Minibinder recognition of a Streptomyces ATP-grasp protein

The starting design is a 66-residue minibinder with three helices and a single strand, which lies along a strand of its target, an ATP-grasp domain-containing protein from Streptomyces. All structures here are computed, and every effect on binding is a prediction rather than a measurement.

Target: MQRPGDSRRLLLVGARAETAAKARAAGFRVWRLPDSASGHPADPAAEVRSLTHRHRIGRVLHTGDGRARLAALEDADATGLALTSARSVRRLTDPVALRRLLREDGRFAARSRETASADQAAEAVRETGLPAVVRHCGSPDGRTALLTEPGDLTEWRAATRDGDGPFLVEEFVEGPLFVVYALTVDGLHHMLAVTNRRSAGALVTEVCPAPVGNRQVAELRSAAGALLDLADFQCGLAHVTLVLGADGPRIVGSGTGTGRHGGELLRAAAGFDPETWLFRALAGERVTRPEPWRTATIAHRLPPRRSPAAVP

Starting design: MKKKDKKKARKWLKKLVKYLKKGEVVKMKIKNEEDKKILDQLFDMIHENFTQDNFDELFEIFDKNN

Predicted structure:
């Protein structure tokens, strides 16, 4: 005989300690499965079942920015405890799943091709033409490469192992790049901000609010909302990366959470913390997010790593 | 750019170079429209001229253009 879970008892999947603290501050009892914990359990579904049963957990929420622990979320999803499904999270966080969803829909897709080997990826680059983007979907660092000259392809191929695959080969979409940050509760998407991101080599800058007019903002928010609907994203934080070109918006990336620096940027521009707002909303509070009312810029350089890659 | 705006922009460039060379994050809050215009021009210059690690050259480019 199963006892019903308590809606104030929350399991966070992929959470950092800071995220769990914000949920506790909103009045939740919180357990967490961090995405970088020691070793993988032999049966992650058994771990979730044990935690949810033992602690009478009523809701499970993915809060990480990666795909770690999705097996645990799938078990919670099957029992009705997950606030958003593992499938929805995968569609936003897995670049292959995202591109498949966009191609099926047709409105916002850039051309892309899935390949299994470095040789297949090189052939796909030749067929796509330069400039092209190659994503290393099997690489631990998840790097991308922007190939602009024929010599770049030669160098990329020499440096790349099949074990870094599968590889996603994409056309490079020309135009200014934007990020839309969203908070979703019960399938209702609240667009928190539209920012402009610029890159020069490893240097990334992001300004909030994006310095564009109301028509462009509305178009970007609408495209981001459409993706979240297509993914059936029901609850959490998400961000959508778009290029606004001559033919309208193209979605070039997405994720859950606010990414590495989005929360800090939104706090600077509008004085709100997206994670705190999410948990207040889940606790039943009517939280009216402020619109950004000052300009803020964050600038950072990608940290050194084994294999430098272009920033999309 | 006015002389006082050049001094402010150069101060901001100094801060940017100092922290970005260390691999640190720089956050800049914009107080008013005048500062926004100055910072936008500064970031445009950086974006047009930055290549890999030419942070020190940015001062030379800034001083030449202003």
């Amino acid at each position: 005989m199963q006892r019903p879970g308590d809606s104030r008892r929350l399991l966070l999947v992929g959470a950092r300690a800071e995220t769990a603290a914000k949920a506790r501050a909103a009045g939740f009892r919180v357990w967490r499965l961090p995405d970088s914990a020691s070793g993988h359990p032999a049966d992650p579904a058994a771990e979730v079942r044990s935690l949810t049963h033992r602690h009478r957990i009523g809701r499970v929420l993915h809060t990480g920015d990666g795909r770690a622990r999705l097996a645990a979320l799938e078990d919670a999803d099957a029992t009705g405890l997950a606030l958003t499904s593992a499938r929805s999270v995968r569609r936003l966080t897995d670049p292959v799943a995202l591109r498949r969803l966009l191609r099926e829909d047709g409105r916002f897709a850039a051309r892309s091709r899935e390949t299994a080997s470095a040789d297949q990826a090189a052939e796909a680059v030749r067929e796509t033409g330069l400039p092209a983007v190659v994503r290393h979907c099997g690489s631990p660092d998840g790097r991308t490469a922007l190939l602009t000259e024929p010599g770049d392809l030669t160098e990329w191929r020499a440096a790349t192992r099949d074990g870094d695959g599968p590889f996603l080969v994409e056309e490079f979409v020309e135009g200014p790049l934007f990020v839309v940050y969203a908070l979703t509760v019960d399938g209702l998407h609240h667009m928190l901000a539209v920012t402009n991101r610029r890159s020069a080599g490893a240097l990334v800058t992001e300004v909030c609010p994006a310095p564009v007019g109301n028509r462009q903002v509305a178009e970007l928010r609408s495209a981001a909302g459409a993706l979240l609907d297509l993914a059936d994203f029901q609850c959490g934080l998400a961000h959508v990366t778009l290029v606004l070109g001559a033919d309208g918006p193209r979605i070039v990336g997405s994720g859950t959470g606010t990414g590495r620096h989005g929360g800090e940027l939104l706090r600077a521009a509008a004085g709100f913390d997206p994670e705190t707002w999410l948990f207040r909303a889940l606790a039943g509070e009517r939280v009216t997010r402020p619109e950004p009312w000052r300009t803020a810029t964050i600038a950072h350089r990608l940290p050194p790593r084994r294999s430098p890659a272009a920033v999309p | 750019m006015k002389k006082k705006d050049k001094k402010k922009a150069r101060k901001w460039l100094k801060k940017l170079v100092k922290y970005l060379k260390k691999g640190e994050v720089v956050k800049m809050k914009i107080k008013n429209e005048e500062d926004k215009k100055i910072l936008d021009q500064l970031f445009d210059m950086i974006h047009e001229n930055f290549t890999q690690d030419n942070f020190d050259e940015l001062f030379e480019i800034f001083d030449k253009n202003n």

Binder residues Val26, Met28 and Ile30 form backbone hydrogen bonds with target Ala299, Thr297 and Thr295, respectively. Alongside them, binder Val25 and Lys27 rest on target Ile298, while binder Leu20 meets target Leu203, Ala299 and His300. The target segment from Arg198 to Thr205 receives the binder's Phe43, His47 and Phe50. Salt bridges join binder Asp44 to target Arg198 and binder Asp53 to target Arg301. Each trial mutates the best design so far, called the parent.

Trial 1. Consider V26T/F43V. Binder Val26 pairs with the backbone of target Ala299, and Phe43, in the binder's second helix, lies against target Thr205, Thr297 and Ala299. Relative to the parent, predicted affinity is lowered. The variant cannot be placed reliably on the target, so its contacts are unknown. Valine may cover too little of the surface under the ring, but the two mutations cannot be judged separately.

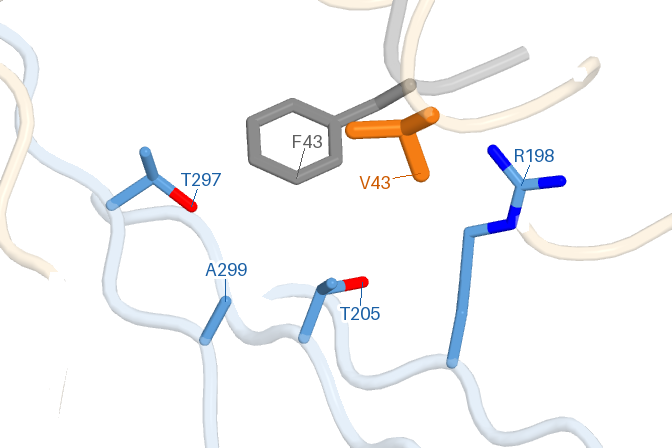
F43V near target Arg198, Thr205, Thr297 and Ala299, with the old side chain in gray, the new one in orange and target residues in blue. Only one of the repeated predictions is pictured each time, with dashes for its possible hydrogen bonds; the description keeps to bonds found in a majority of the models.

Trial 2. L16P replaces a leucine in the binder's first helix that only grazes target Ala299. The mutation is expected to weaken binding. No dependable bound arrangement emerges. Proline lacks the amide hydrogen that a helix uses for bonding, so the cost probably lies in the binder's own fold.

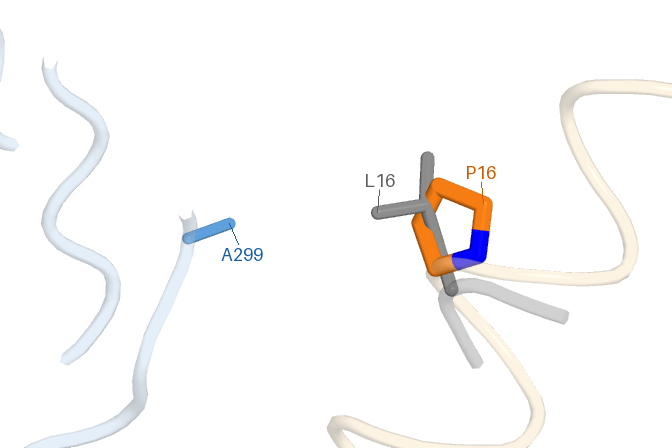
L16P beside target Ala299.

Trial 3. V26Y/F43D/H47W changes binder Val26 and Phe43, described above, together with His47, which sits against target Arg198 and Ala200 and hydrogen-bonds to the Ser199 backbone. As modelled, the combination is a large loss for binding, and the starting design remains the parent. The new contacts cannot be assigned with confidence. Putting a charge in place of a packed ring and adding bulk elsewhere are both plausible causes.

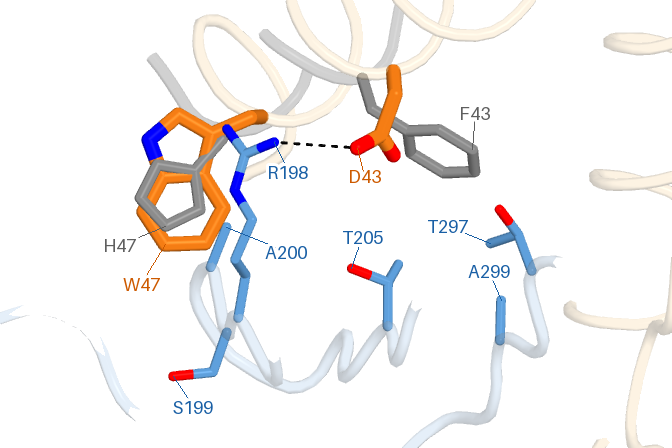
H47W and F43D with target Arg198, Ser199, Ala200, Thr205, Thr297 and Ala299.

Trial 4. Consider K27I, at a binder strand position where lysine leans on target Ile298. Predicted affinity rises greatly, and the variant becomes the parent. Ile27 keeps the same partner, while binder Lys31 comes near the like-charged target Arg294. A branched hydrocarbon probably suits Ile298 better than a flexible, charged side chain does, and isoleucine's preference for strands may steady the backbone pairing.

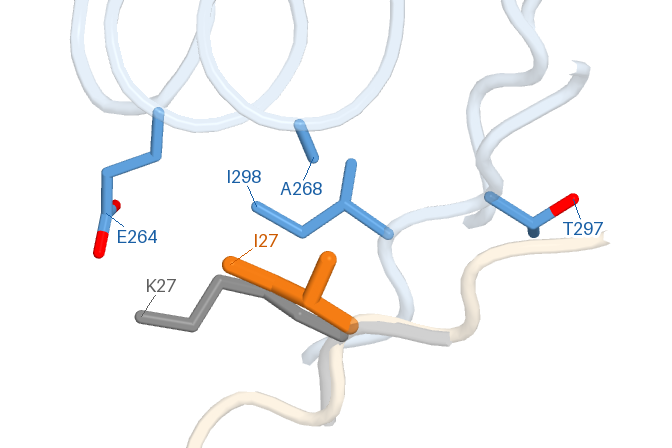
K27I among target Glu264, Ala268, Thr297 and Ile298.

Trial 5. E24K/H47D alters binder Glu24, a loop residue in marginal contact with target Ala299 and His300, and binder His47, which in this parent touches target Arg198, Ser199 and Ala200 and hydrogen-bonds to Thr205. The pair is expected to weaken binding and is not kept. Lys24 stays peripheral. Asp47 forms a salt bridge with Arg198 and retains Ala200, but loses Ser199 and Thr205. Binder Thr51 also gains a backbone hydrogen bond to target Ala202. These new polar contacts may fail to repay the histidine's lost fit, although the charge reversal at position 24 could contribute.

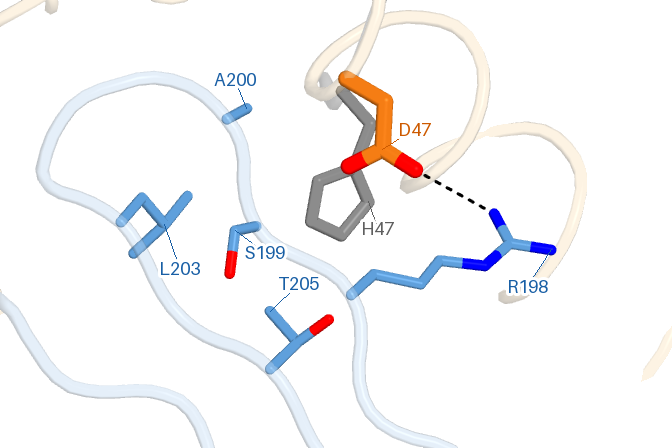
H47D with target Arg198, Ser199, Ala200, Leu203 and Thr205.

Trial 6. Q52G removes a binder loop side chain that just brushes target Ala202. By the prediction, this is a large loss for binding, and the parent stands. The variant has no trustworthy position on the target. Glycine may loosen the loop in this sequence context, but the faint original contact does not explain the result.

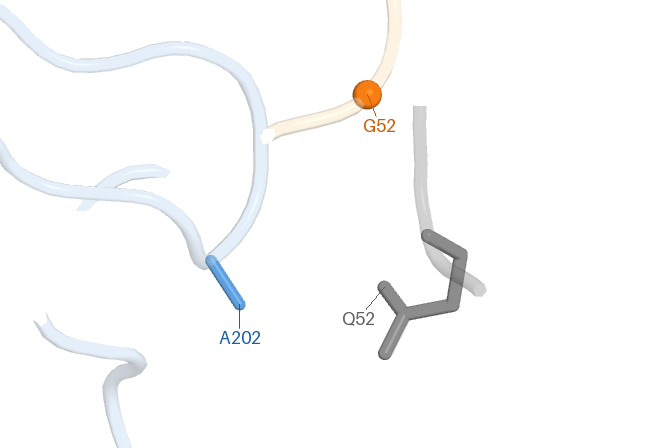
Q52G near target Ala202, with the variant laid onto the parent's pose.

Trial 7. Consider V25Y/K29V/Q52G. Binder Val25 rests on target Ile298, binder Lys29 lies against target Ala268 and the positively charged Arg294, and binder Gln52 skims target Ala202. Predicted affinity is greatly raised, and all three mutations pass into the new parent. Tyr25 spreads across target His261, Glu264, Ile298 and His300. Val29 touches Arg294 without a like charge, and Gly52 forms a backbone hydrogen bond with Ala202. Binder Phe55 gains target Ala202 and Leu203, while binder Asp53 loses its salt bridge. Since Q52G alone is unfavorable, the other two mutations evidently outweigh it or change its effect, perhaps through wider packing and relief of repulsion.

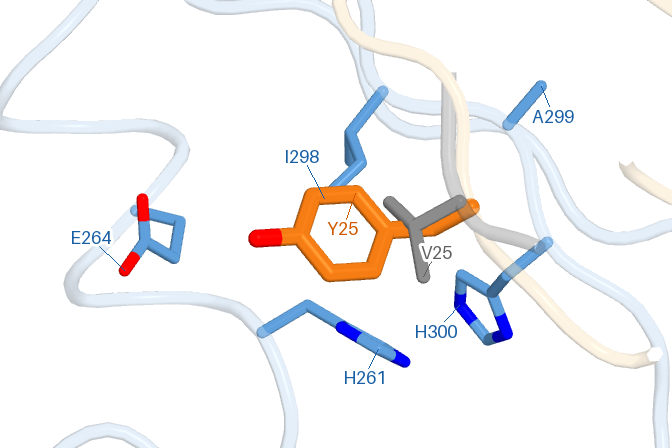
V25Y with target His261, Glu264, Ile298, Ala299 and His300.

Trial 8. F43N/H47Y changes the binder's second helix, where Phe43 now contacts target Thr205 and Thr297, and His47 contacts target Arg198 and Ser199. The pair is expected to leave binding about as it is, so the parent stays. Asn43 scarcely reaches Arg198, Tyr47 lies against that arginine, and binder Leu39 meets target Thr297. The tyrosine and leucine may compensate for the missing phenylalanine.

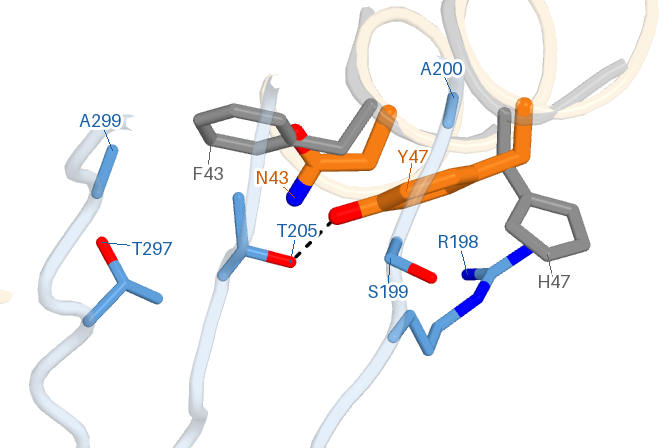
H47Y and F43N with target Arg198, Ser199, Ala200, Thr205, Thr297 and Ala299.

Trial 9. L20K/V29L replaces binder Leu20, nestled against target Leu203, His300 and Arg301, and binder Val29, next to target Arg294. The computed result is a large loss for binding, and neither mutation is kept. Lys20 holds no lasting contact with the target, while Leu29 shifts to target Ala268 and Ala296. The likeliest cost is trading a packed leucine for a positive charge near Arg301, though the trial does not isolate it.

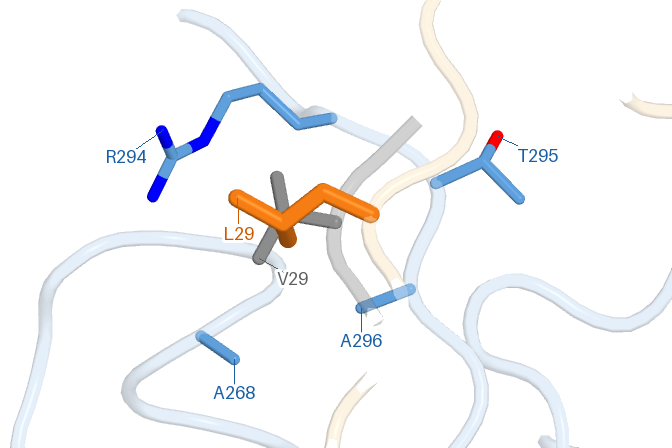
V29L among target Ala268, Arg294, Thr295 and Ala296.

Trial 10. Consider M28Q/I46V. Binder Met28 pairs with the backbone of target Thr297, and binder Ile46 lightly touches target Ala200 and Leu203. Predicted affinity is neither clearly raised nor lowered, and the parent is retained. Gln28 preserves the backbone bond, and Val46 settles on Leu203 as other contacts are gained and lost. Pairing through the main chain probably explains why a polar replacement is tolerated at position 28.

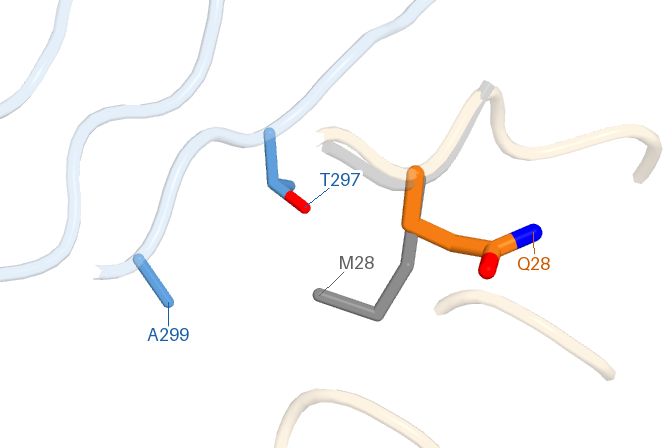
M28Q beside target Thr297 and Ala299.

Trial 11. I30Q changes the residue just beyond the binder strand, which both rests on target Thr295 and bonds to its backbone. It is expected to leave binding essentially unchanged and is not carried forward. Gln30 keeps both interactions, and binder Tyr25 gains a hydrogen bond to target Glu264. The small, polar Thr295 apparently does not require a hydrophobic partner.

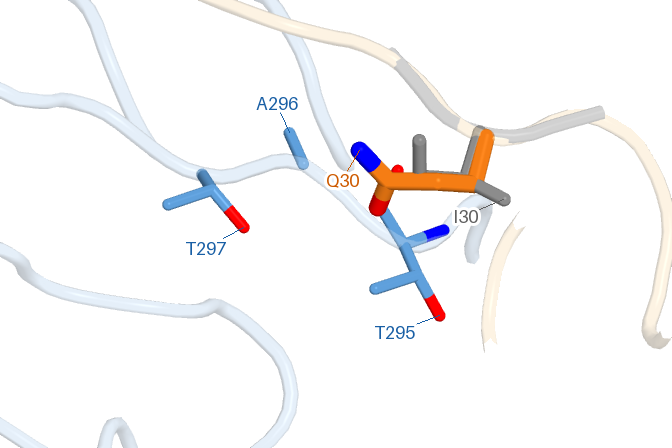
I30Q with target Thr295, Ala296 and Thr297.

Trial 12. I46F enlarges a binder helix residue at the fringe of target Ala200 and Leu203. In the model it is a non-event for binding, and the parent stays. Phe46 lies against Leu203, and the bond from binder Tyr25 to target Glu264 appears again. Valine and phenylalanine both reach Leu203 without evident benefit, which suggests that size matters little here.

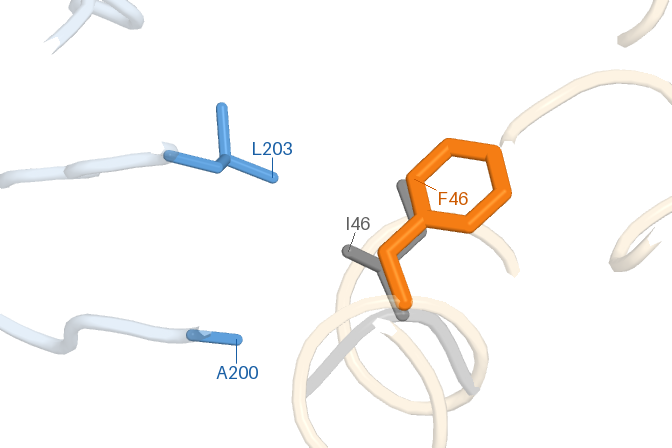
I46F beside target Ala200 and Leu203.

Trial 13. Consider Y25P/M28F. Binder Tyr25 covers target His261, Glu264, Ile298 and His300, and binder Met28 bonds to the backbone of target Thr297. Predicted affinity is raised, and this variant becomes the parent. Pro25 retains only His261 and Ile298, Phe28 keeps the backbone bond, and binder Ile27 gains target Ala268. The contacts alone do not account for the gain. Proline may stiffen the loop leading into the strand, or phenylalanine may stabilize the strand itself.

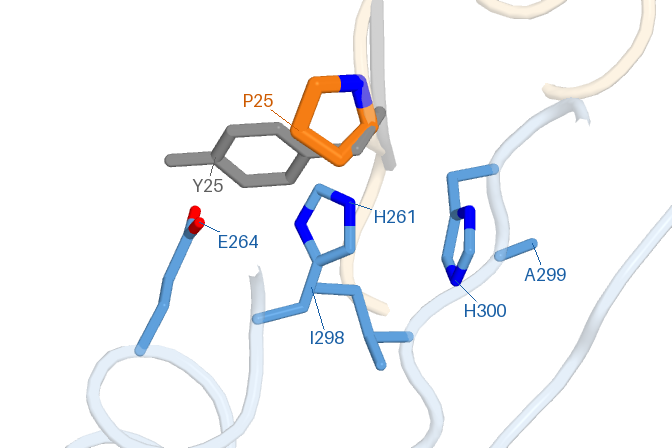
Y25P with target His261, Glu264, Ile298, Ala299 and His300.

Trial 14. I30N/F50E replaces binder Ile30, on target Thr295, and binder Phe50, a loop residue covering target Ala200 and Leu203. The pair is expected to weaken binding greatly and is not kept. Asn30 retains its backbone bond but loses its packing, and Glu50 hardly reaches Ala200. Binder Gly52 and Phe55 both lose their interactions with target Ala202. Because position 30 tolerates glutamine, a carboxylate facing a nonpolar patch is the more likely cause, though the shorter asparagine may add to it.

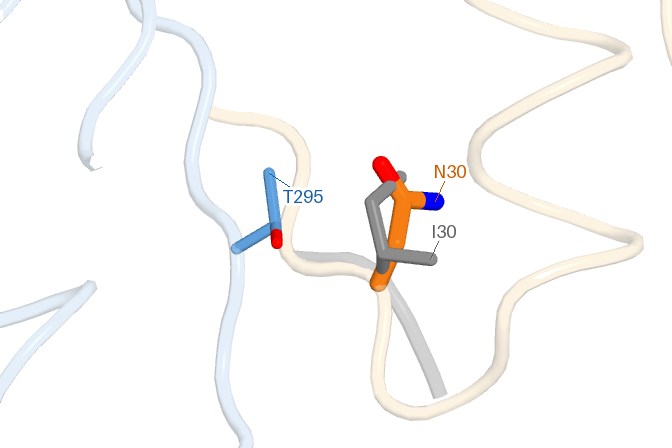
I30N beside target Thr295.

The best design overall comes from trial 13. It carries V25P/K27I/M28F/K29V/Q52G relative to the starting design and is predicted to bind far better.

Final design: MKKKDKKKARKWLKKLVKYLKKGEPVIFVIKNEEDKKILDQLFDMIHENFTGDNFDELFEIFDKNN

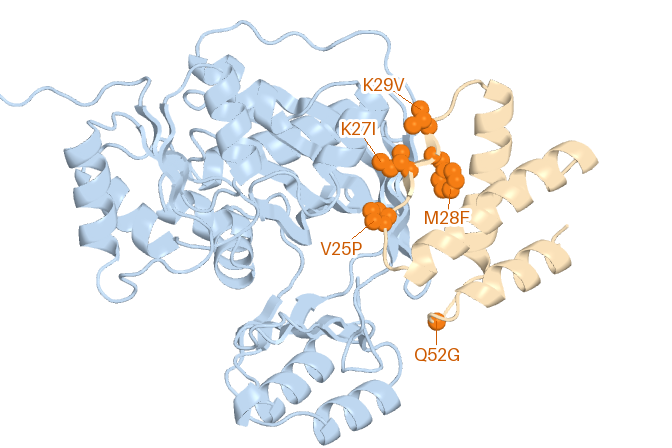
The final complex, with the target in pale blue, the binder in pale orange and side chains that differ from the start as orange spheres.

The predictions favor a binder whose positions 26, 28 and 30 pair with the backbone of target Ala299, Thr297 and Thr295, with some freedom of side chain at 28 and 30. The clearest single preference is for a branched hydrophobic residue, isoleucine, at binder position 27 against target Ile298. Binder Pro25, Phe28 and Val29 are favored within combinations, the last avoiding a positive charge beside target Arg294.

Beyond the strand, the favored designs cover target Leu203 and its neighbors with the binder's nonpolar Leu20, Phe50 and Phe55. They meet target Arg198 with an acid at binder position 44 and a ring at 47, and binder Phe43 gives way without predicted cost only as F43N/H47Y. The predictions argue against proline at position 16 of the first helix and against Gly52 without its accompanying mutations. On the evidence of combined mutations, they also disfavor lysine at binder position 20 and acidic residues at 43, 47 and 50.